Designing a minibinder against a bacterial DUF4019 domain

A tyrosine stands on a strand of our target, a bacterial DUF4019 domain-containing protein, with lysines and an arginine for neighbors. The site continues across loops to a helix bearing another tyrosine and a tryptophan. All structures and effects here come from computer prediction, and none is confirmed by experiment.

The target: MALHLILLLANQALGVVPTENVKKPAIETIAVYDGKALVEQLNKPTVEDEWNRLFFPADAFDQVKGIKDPGAYHKQLLKWFAADVQREHERLKAGGPWAVDSFKLGSCKWKEKGTEANALPYWSCYKSKLNLKNEKGEKSLVEIRALINWGTQWYITHLGPIPKS

The starting binder, 82 residues long: MTLEERFDKLLEQAEERLKKAKNHEEAKAIDKEETKKMAAVMKKYGDLNDPEDLELYFEALFEADELLDEAEERLDEEEARQ

The predicted pose of the binder on its target:
């Protein structure tokens, strides 16, 4: 056990990218997700580029999605996410600063390879609720519509519903 | 019929069937059948190179997951009353 753990950690330290997501260790890491990084960005005077650290990375997305052009889809999702971040920032800024009052994890499902046009399996947590409170005791809600893991890290792919045509 | 309307029709059918499911095994079988139909609709009528079509498909799958969760919650409540 100790030797195998040491070898695993050494591979991660050398930047070896896993060939697939692992089900159990990933779901255990969601327990510490609290949404504070998102609230930190929403509290800034203006929306800055640093919010894209919250979004699913492009190179990981290319590996996870088994569609023909995952890069084009990732760019569109990022464009929708940026618009959602701007919308929530505008909605919240008058009452700022905001603190996380609670985070309620949504419905999490392990998506086996091929069930969502995916080349690698992943956890998808749908409709998580980020409850906010300001110094006046006013409350607000930010819905994190989709959280998806890469390894043991968790990333947003949607804040709100996608506009329908 | 638009792609969105086709997915909405399948979701309506899934909801009706799931409300009548008698146990968790039946609910999961219904979900599997209906999501397989959604994949077939996407293959026949959707464009896998169009991000808007992809998003309609993935949103339909997410909504189907939610319908399954609601059906299983109802079944858990019914089992707890026995």
């Amino acid at each position: 056990m100790a030797l195998h753990l040491i070898l695993l950690l050494a591979n991660q330290a050398l930047g070896v990218v896993p060939t697939e997501n692992v089900k159990k260790p990933a779901i255990e890491t969601i327990a510490v997700y609290d949404g504070k990084a998102l609230v930190e960005q929403l509290n800034k005077p203006t929306v800055e580029d640093e919010w894209n650290r919250l979004f699913f990375p492009a190179d990981a997305f290319d590996q996870v999605k088994g569609i023909k052009d995952p890069g084009a889809y990732h760019k569109q999702l990022l464009k929708w996410f940026a618009a959602d971040v701007q919308r929530e920032h505008e909605r919240l800024k008058a009452g700022g600063p905001w603190a996380v009052d609670s985070f309620k994890l949504g419905s999490c499902k392990w998506k086996e390879k091929g069930t969502e046009a995916n080349a690698l399996p992943y956890w998808s947590c749908y409709k998580s609720k980020l409850n906010l409170k300001n110094e006046k005791g006013e409350k607000s809600l930010v819905e994190i519509r989709a959280l998806i893991n890469w390894g043991t890290q968790w990333y947003i792919t949607h804040l709100g519903p996608i506009p329908k045509s | 019929m638009t792609l969105e309307e086709r997915f909405d029709k399948l979701l309506e059918q899934a909801e009706e069937r799931l409300k009548k499911a008698k146990n968790h095994e039946e609910a999961k079988a219904i979900d599997k059948e209906e999501t397989k139909k959604m994949a077939a609709v996407m293959k026949k009528y959707g464009d896998l190179n169009d991000p808007e079509d992809l998003e309609l498909y993935f949103e339909a799958l997410f909504e189907a997951d939610e319908l399954l969760d609601e059906a299983e919650e109802r079944l858990d409540e019914e089992e707890a009353r026995q």

The binder lies against the site with its third helix, its F62 resting on that strand tyrosine, the target's Y126. Mutations are always in the binder, and each variant is compared with the working design, the best so far.

Variant 1. E to D at position 66, in the third helix, is predicted to be neutral, so we keep the glutamate. The shorter acid preserves the salt bridge with the target's K127 and also touches Y126. Either length seems to serve.

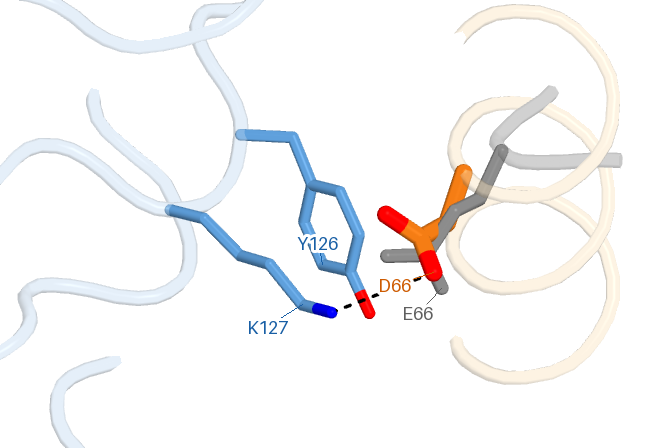
E to D at position 66 beside the target's Y126 and K127, with the old side chain gray, the new one orange and target residues blue. These views use one predicted model apiece and draw its polar contacts as dashes; only those that persist from model to model count as bonds in the text.

Variant 2. F to Q at position 58, in the same helix, brings a large predicted gain and becomes the working design. The phenylalanine lay against the target's Y73, E116 and A117; glutamine instead hydrogen bonds to E116, while the binder's Y57 and F62 gain contacts. An acidic loop residue plausibly prefers an amide donor to a greasy ring.

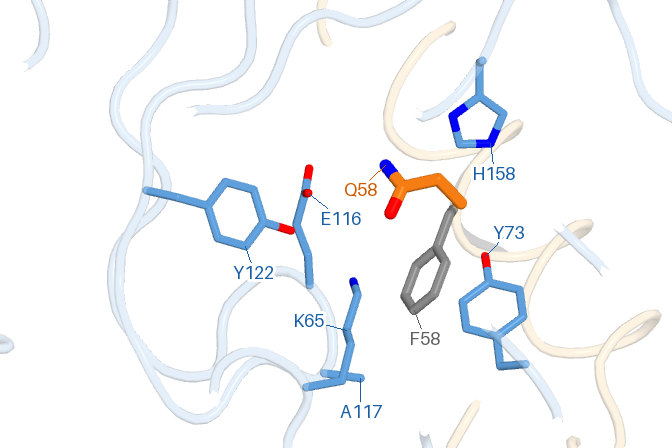
F to Q at position 58, with the target's Y73, E116, A117 and H158.

Variant 3. E to F at position 52, with F to I at position 62, leaves the ranking about level and is set aside. F52 reaches the target's W80, where glutamate had no lasting contact. I62 keeps Y126 but trades A146 and H158 for K127 and R145. Gains and losses may cancel, but we cannot separate them.

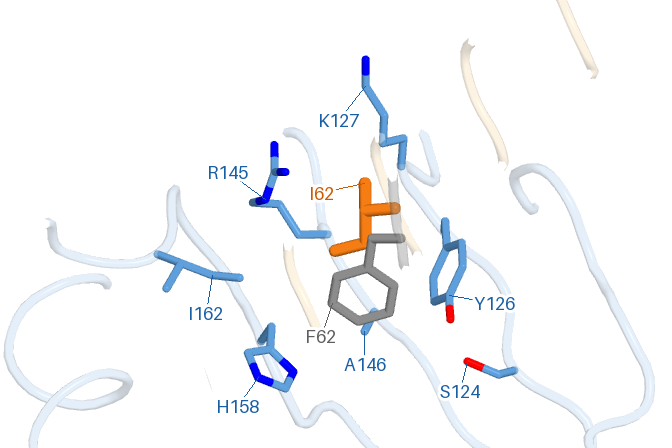
F to I at position 62, with the target's Y126, K127, R145, A146 and H158.

Variant 4. E to N at position 55, with Y to H at position 57, ranks better, and both mutations carry forward. Asparagine gives up the glutamate's hydrogen bonds to the target's Y73 and H158 but stays against W80 and I162. Histidine only grazes the loop where tyrosine leaned on E116. Shedding a charge beside hydrophobic side chains may help, though this pair cannot apportion the credit.

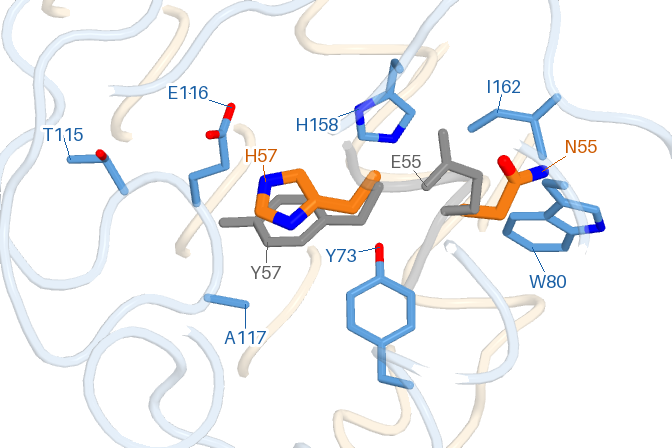
E to N at position 55 and Y to H at position 57, with the target's Y73, W80, E116, H158 and I162.

Variant 5. P to M at position 51, early in the third helix, is predicted to strengthen binding and joins the working design. Proline only skimmed the target's helix. The longer, flexible methionine settles against A72, Y73 and Q76, and the binder's N55 gains a hydrogen bond to Q76. Better coverage of that helix is a likely explanation.

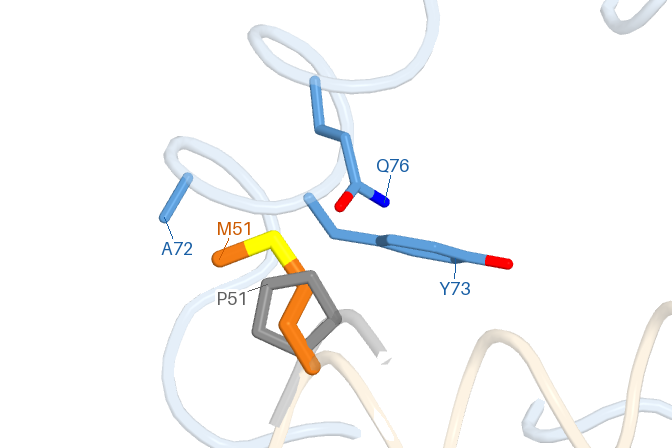
P to M at position 51, with the target's A72, Y73 and Q76.

Variant 6. N to E at position 55 is a predicted loss, so asparagine stays. Restoring glutamate swaps the hydrogen bond to the target's Q76 for one to Y73, and the binder's E66 and D69 lose hydrogen bonds farther along. This reversal isolates position 55 and suggests that a charge sits poorly beside W80 and I162.

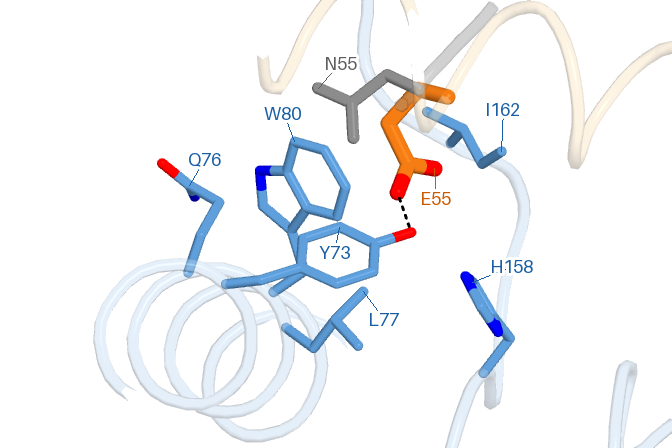
N to E at position 55, with the target's Y73, Q76, W80 and I162.

Variant 7. N to I at position 49, in the loop before the third helix, ranks worse and is dropped. Both residues lie against the target's K68, so the local contact does not explain the result. A branched side chain may suit this loop less well than asparagine.

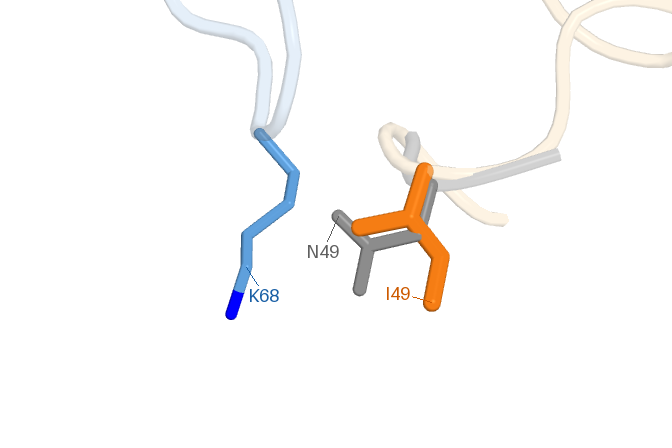
N to I at position 49, with the target's K68.

Variant 8. N to F at position 55, with E to D at position 66, makes no appreciable predicted difference, and neither is kept. The ring lies across the target's Y73, Q76 and W80, while D66 retains the glutamate's partners. The hydrogen bond to Q76 appears replaceable by packing.

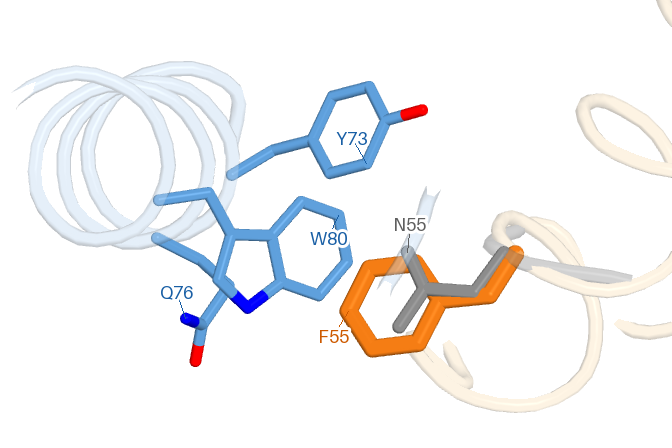
N to F at position 55, with the target's Y73, Q76 and W80.

Variant 9. L to F at position 54, with H to L at position 57, is predicted to be deleterious, and we discard it. F54 keeps the target's Y73 but leaves I67 for K65 and A117, and the binder's L48 also loses I67. L57, like histidine, hardly reaches the target. Uncovering I67 may be the cost, although either mutation could be responsible.

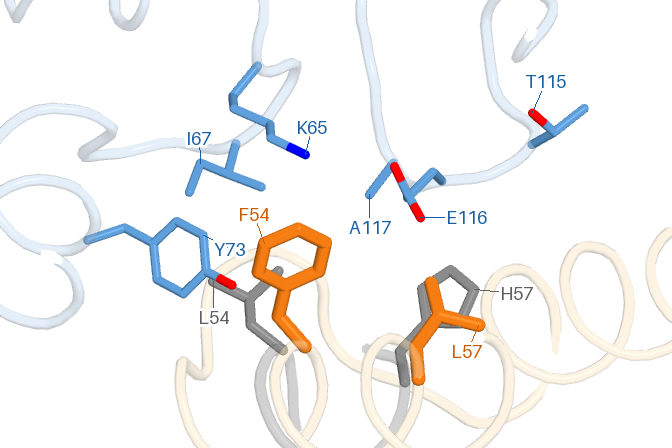
L to F at position 54 and H to L at position 57, with the target's K65, I67, Y73 and A117.

Variant 10. D to Y at position 65, in the third helix, ranks about the same, so aspartate remains. Tyrosine forfeits the salt bridge with the target's K109 but spreads over S107, K109, K111 and Y126 and hydrogen bonds to S124. A broader footprint need not improve the prediction.

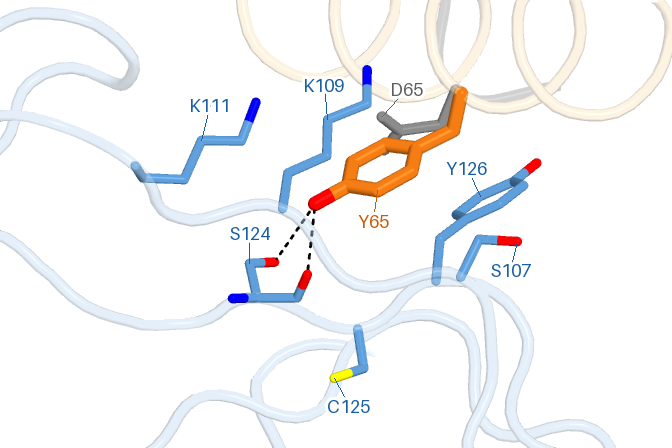
D to Y at position 65, with the target's S107, K109, K111, S124 and Y126.

Variant 11. K to G at position 32, in the second helix, has a neutral predicted effect and is not adopted. Lysine only brushed the target's E112, and glycine makes no lasting contact, so there was probably little to lose.

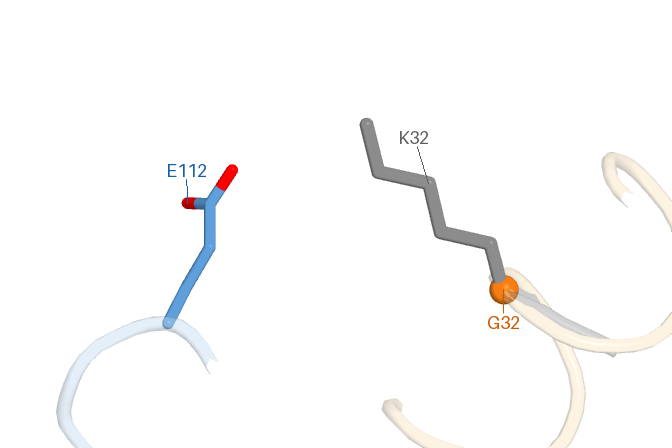
K to G at position 32, with the target's E112.

Variant 12. With E to R at position 66, the ranking holds steady, as does the working design. Arginine loses the salt bridge to the target's K127 and the hydrogen bond to Y126, which it now scarcely meets. Tolerance of a charge reversal suggests that those bonds contribute little.

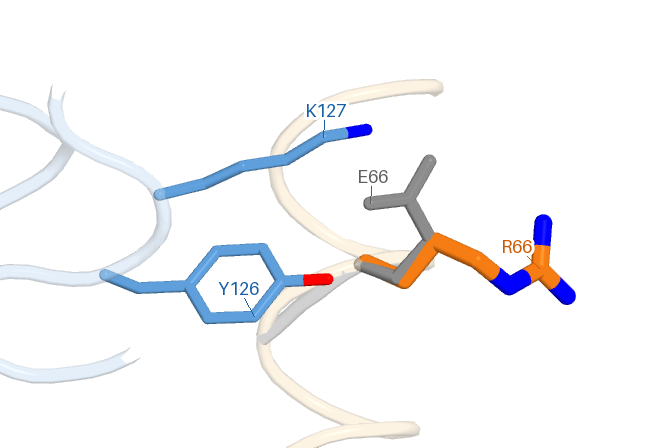
E to R at position 66, with the target's Y126 and K127.

Variant 13. L to Q at position 61, with E to K at position 66, is predicted to be neutral and goes no further. Glutamine exchanges leucine's packing against the target's E116 for a hydrogen bond to the T115 backbone, perhaps an even trade. K66 rests on Y126 without the salt bridge.

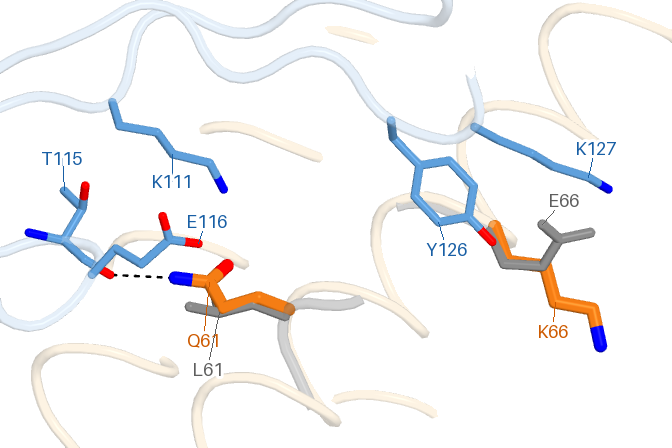
L to Q at position 61 and E to K at position 66, with the target's T115, E116, Y126 and K127.

Variant 14. N to Q at position 49, with F to L at position 62, is predicted to weaken binding sharply and is rejected. Q49 adds a hydrogen bond to the target's K68. L62 keeps Y126 and I162 but loses the ring's contacts with R145, A146 and H158. That lost packing is a plausible cause, yet isoleucine was tolerated here in variant 3, and changing position 49 alone hurt in variant 7, so the blame stays open.

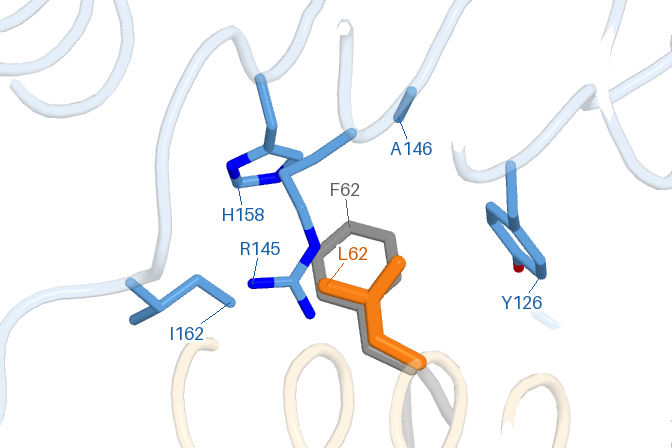
F to L at position 62, with the target's Y126, R145, A146, H158 and I162.

Variant 15. L to M at position 48, with N to S at position 55, gives neither predicted gain nor loss, and we leave both behind. M48, in the binder's loop, keeps the target's I67 and adds A117. Serine loses the Q76 hydrogen bond and only skims W80, again suggesting that this bond is dispensable.

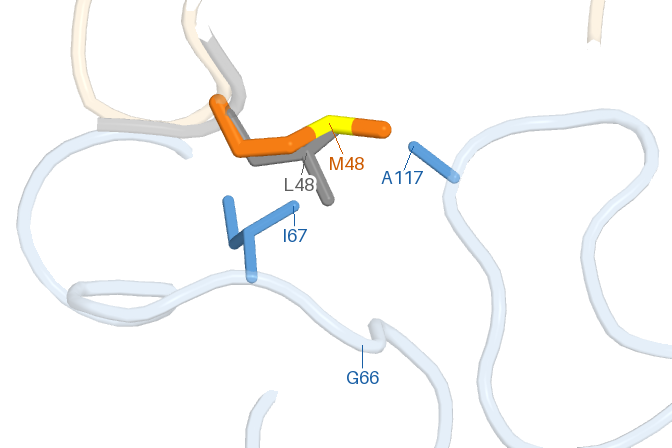
L to M at position 48, with the target's G66, I67 and A117.

Variant 16. E to A at position 66 ranks level with the working design, which stands. Alanine still touches the target's Y126 but can form neither of the glutamate's polar interactions. This position seems largely indifferent to size and charge.

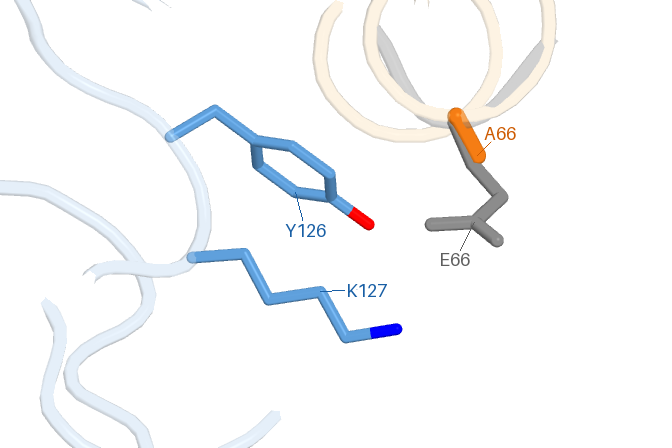
E to A at position 66, with the target's Y126 and K127.

The best design overall is variant 5, carrying M51, N55, H57 and Q58. It ranks far better than the start, and its interface is predicted with confidence.

Its sequence: MTLEERFDKLLEQAEERLKKAKNHEEAKAIDKEETKKMAAVMKKYGDLNDMEDLNLHQEALFEADELLDEAEERLDEEEARQ

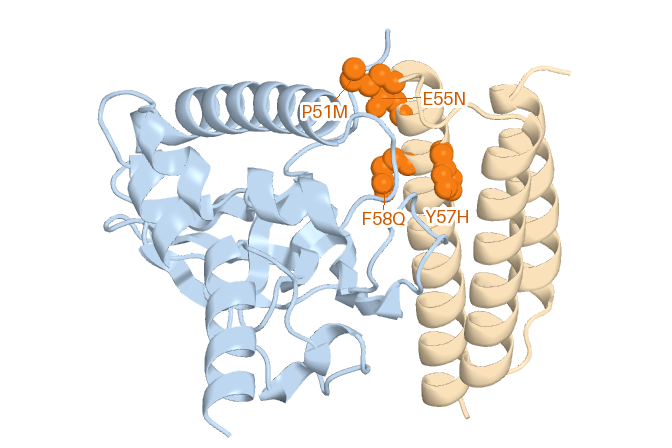
The final complex, with the target pale blue, the binder pale orange and side chains that differ from the start as orange spheres.

So what does this target want? The predictions favor a helix with a polar amide at position 58 facing the target's E116, a long hydrophobic side chain at 51 against A72, Y73 and Q76, and an uncharged residue at 55 beside W80. They support keeping N49 and, less certainly, L54 against the target's I67 and F62 among Y126, A146 and H158. The binder's E59 and D65 pair with the target's R145 and K109, although 59 is untested and 65 also accepts tyrosine. Position 66 tolerates every replacement tried, despite its salt bridge.

The predictions disfavor phenylalanine at 58, glutamate at 55 and isoleucine at 49, along with F54 paired with L57 and Q49 paired with L62. They reward side chains that suit their patch of the target more consistently than they reward extra contacts.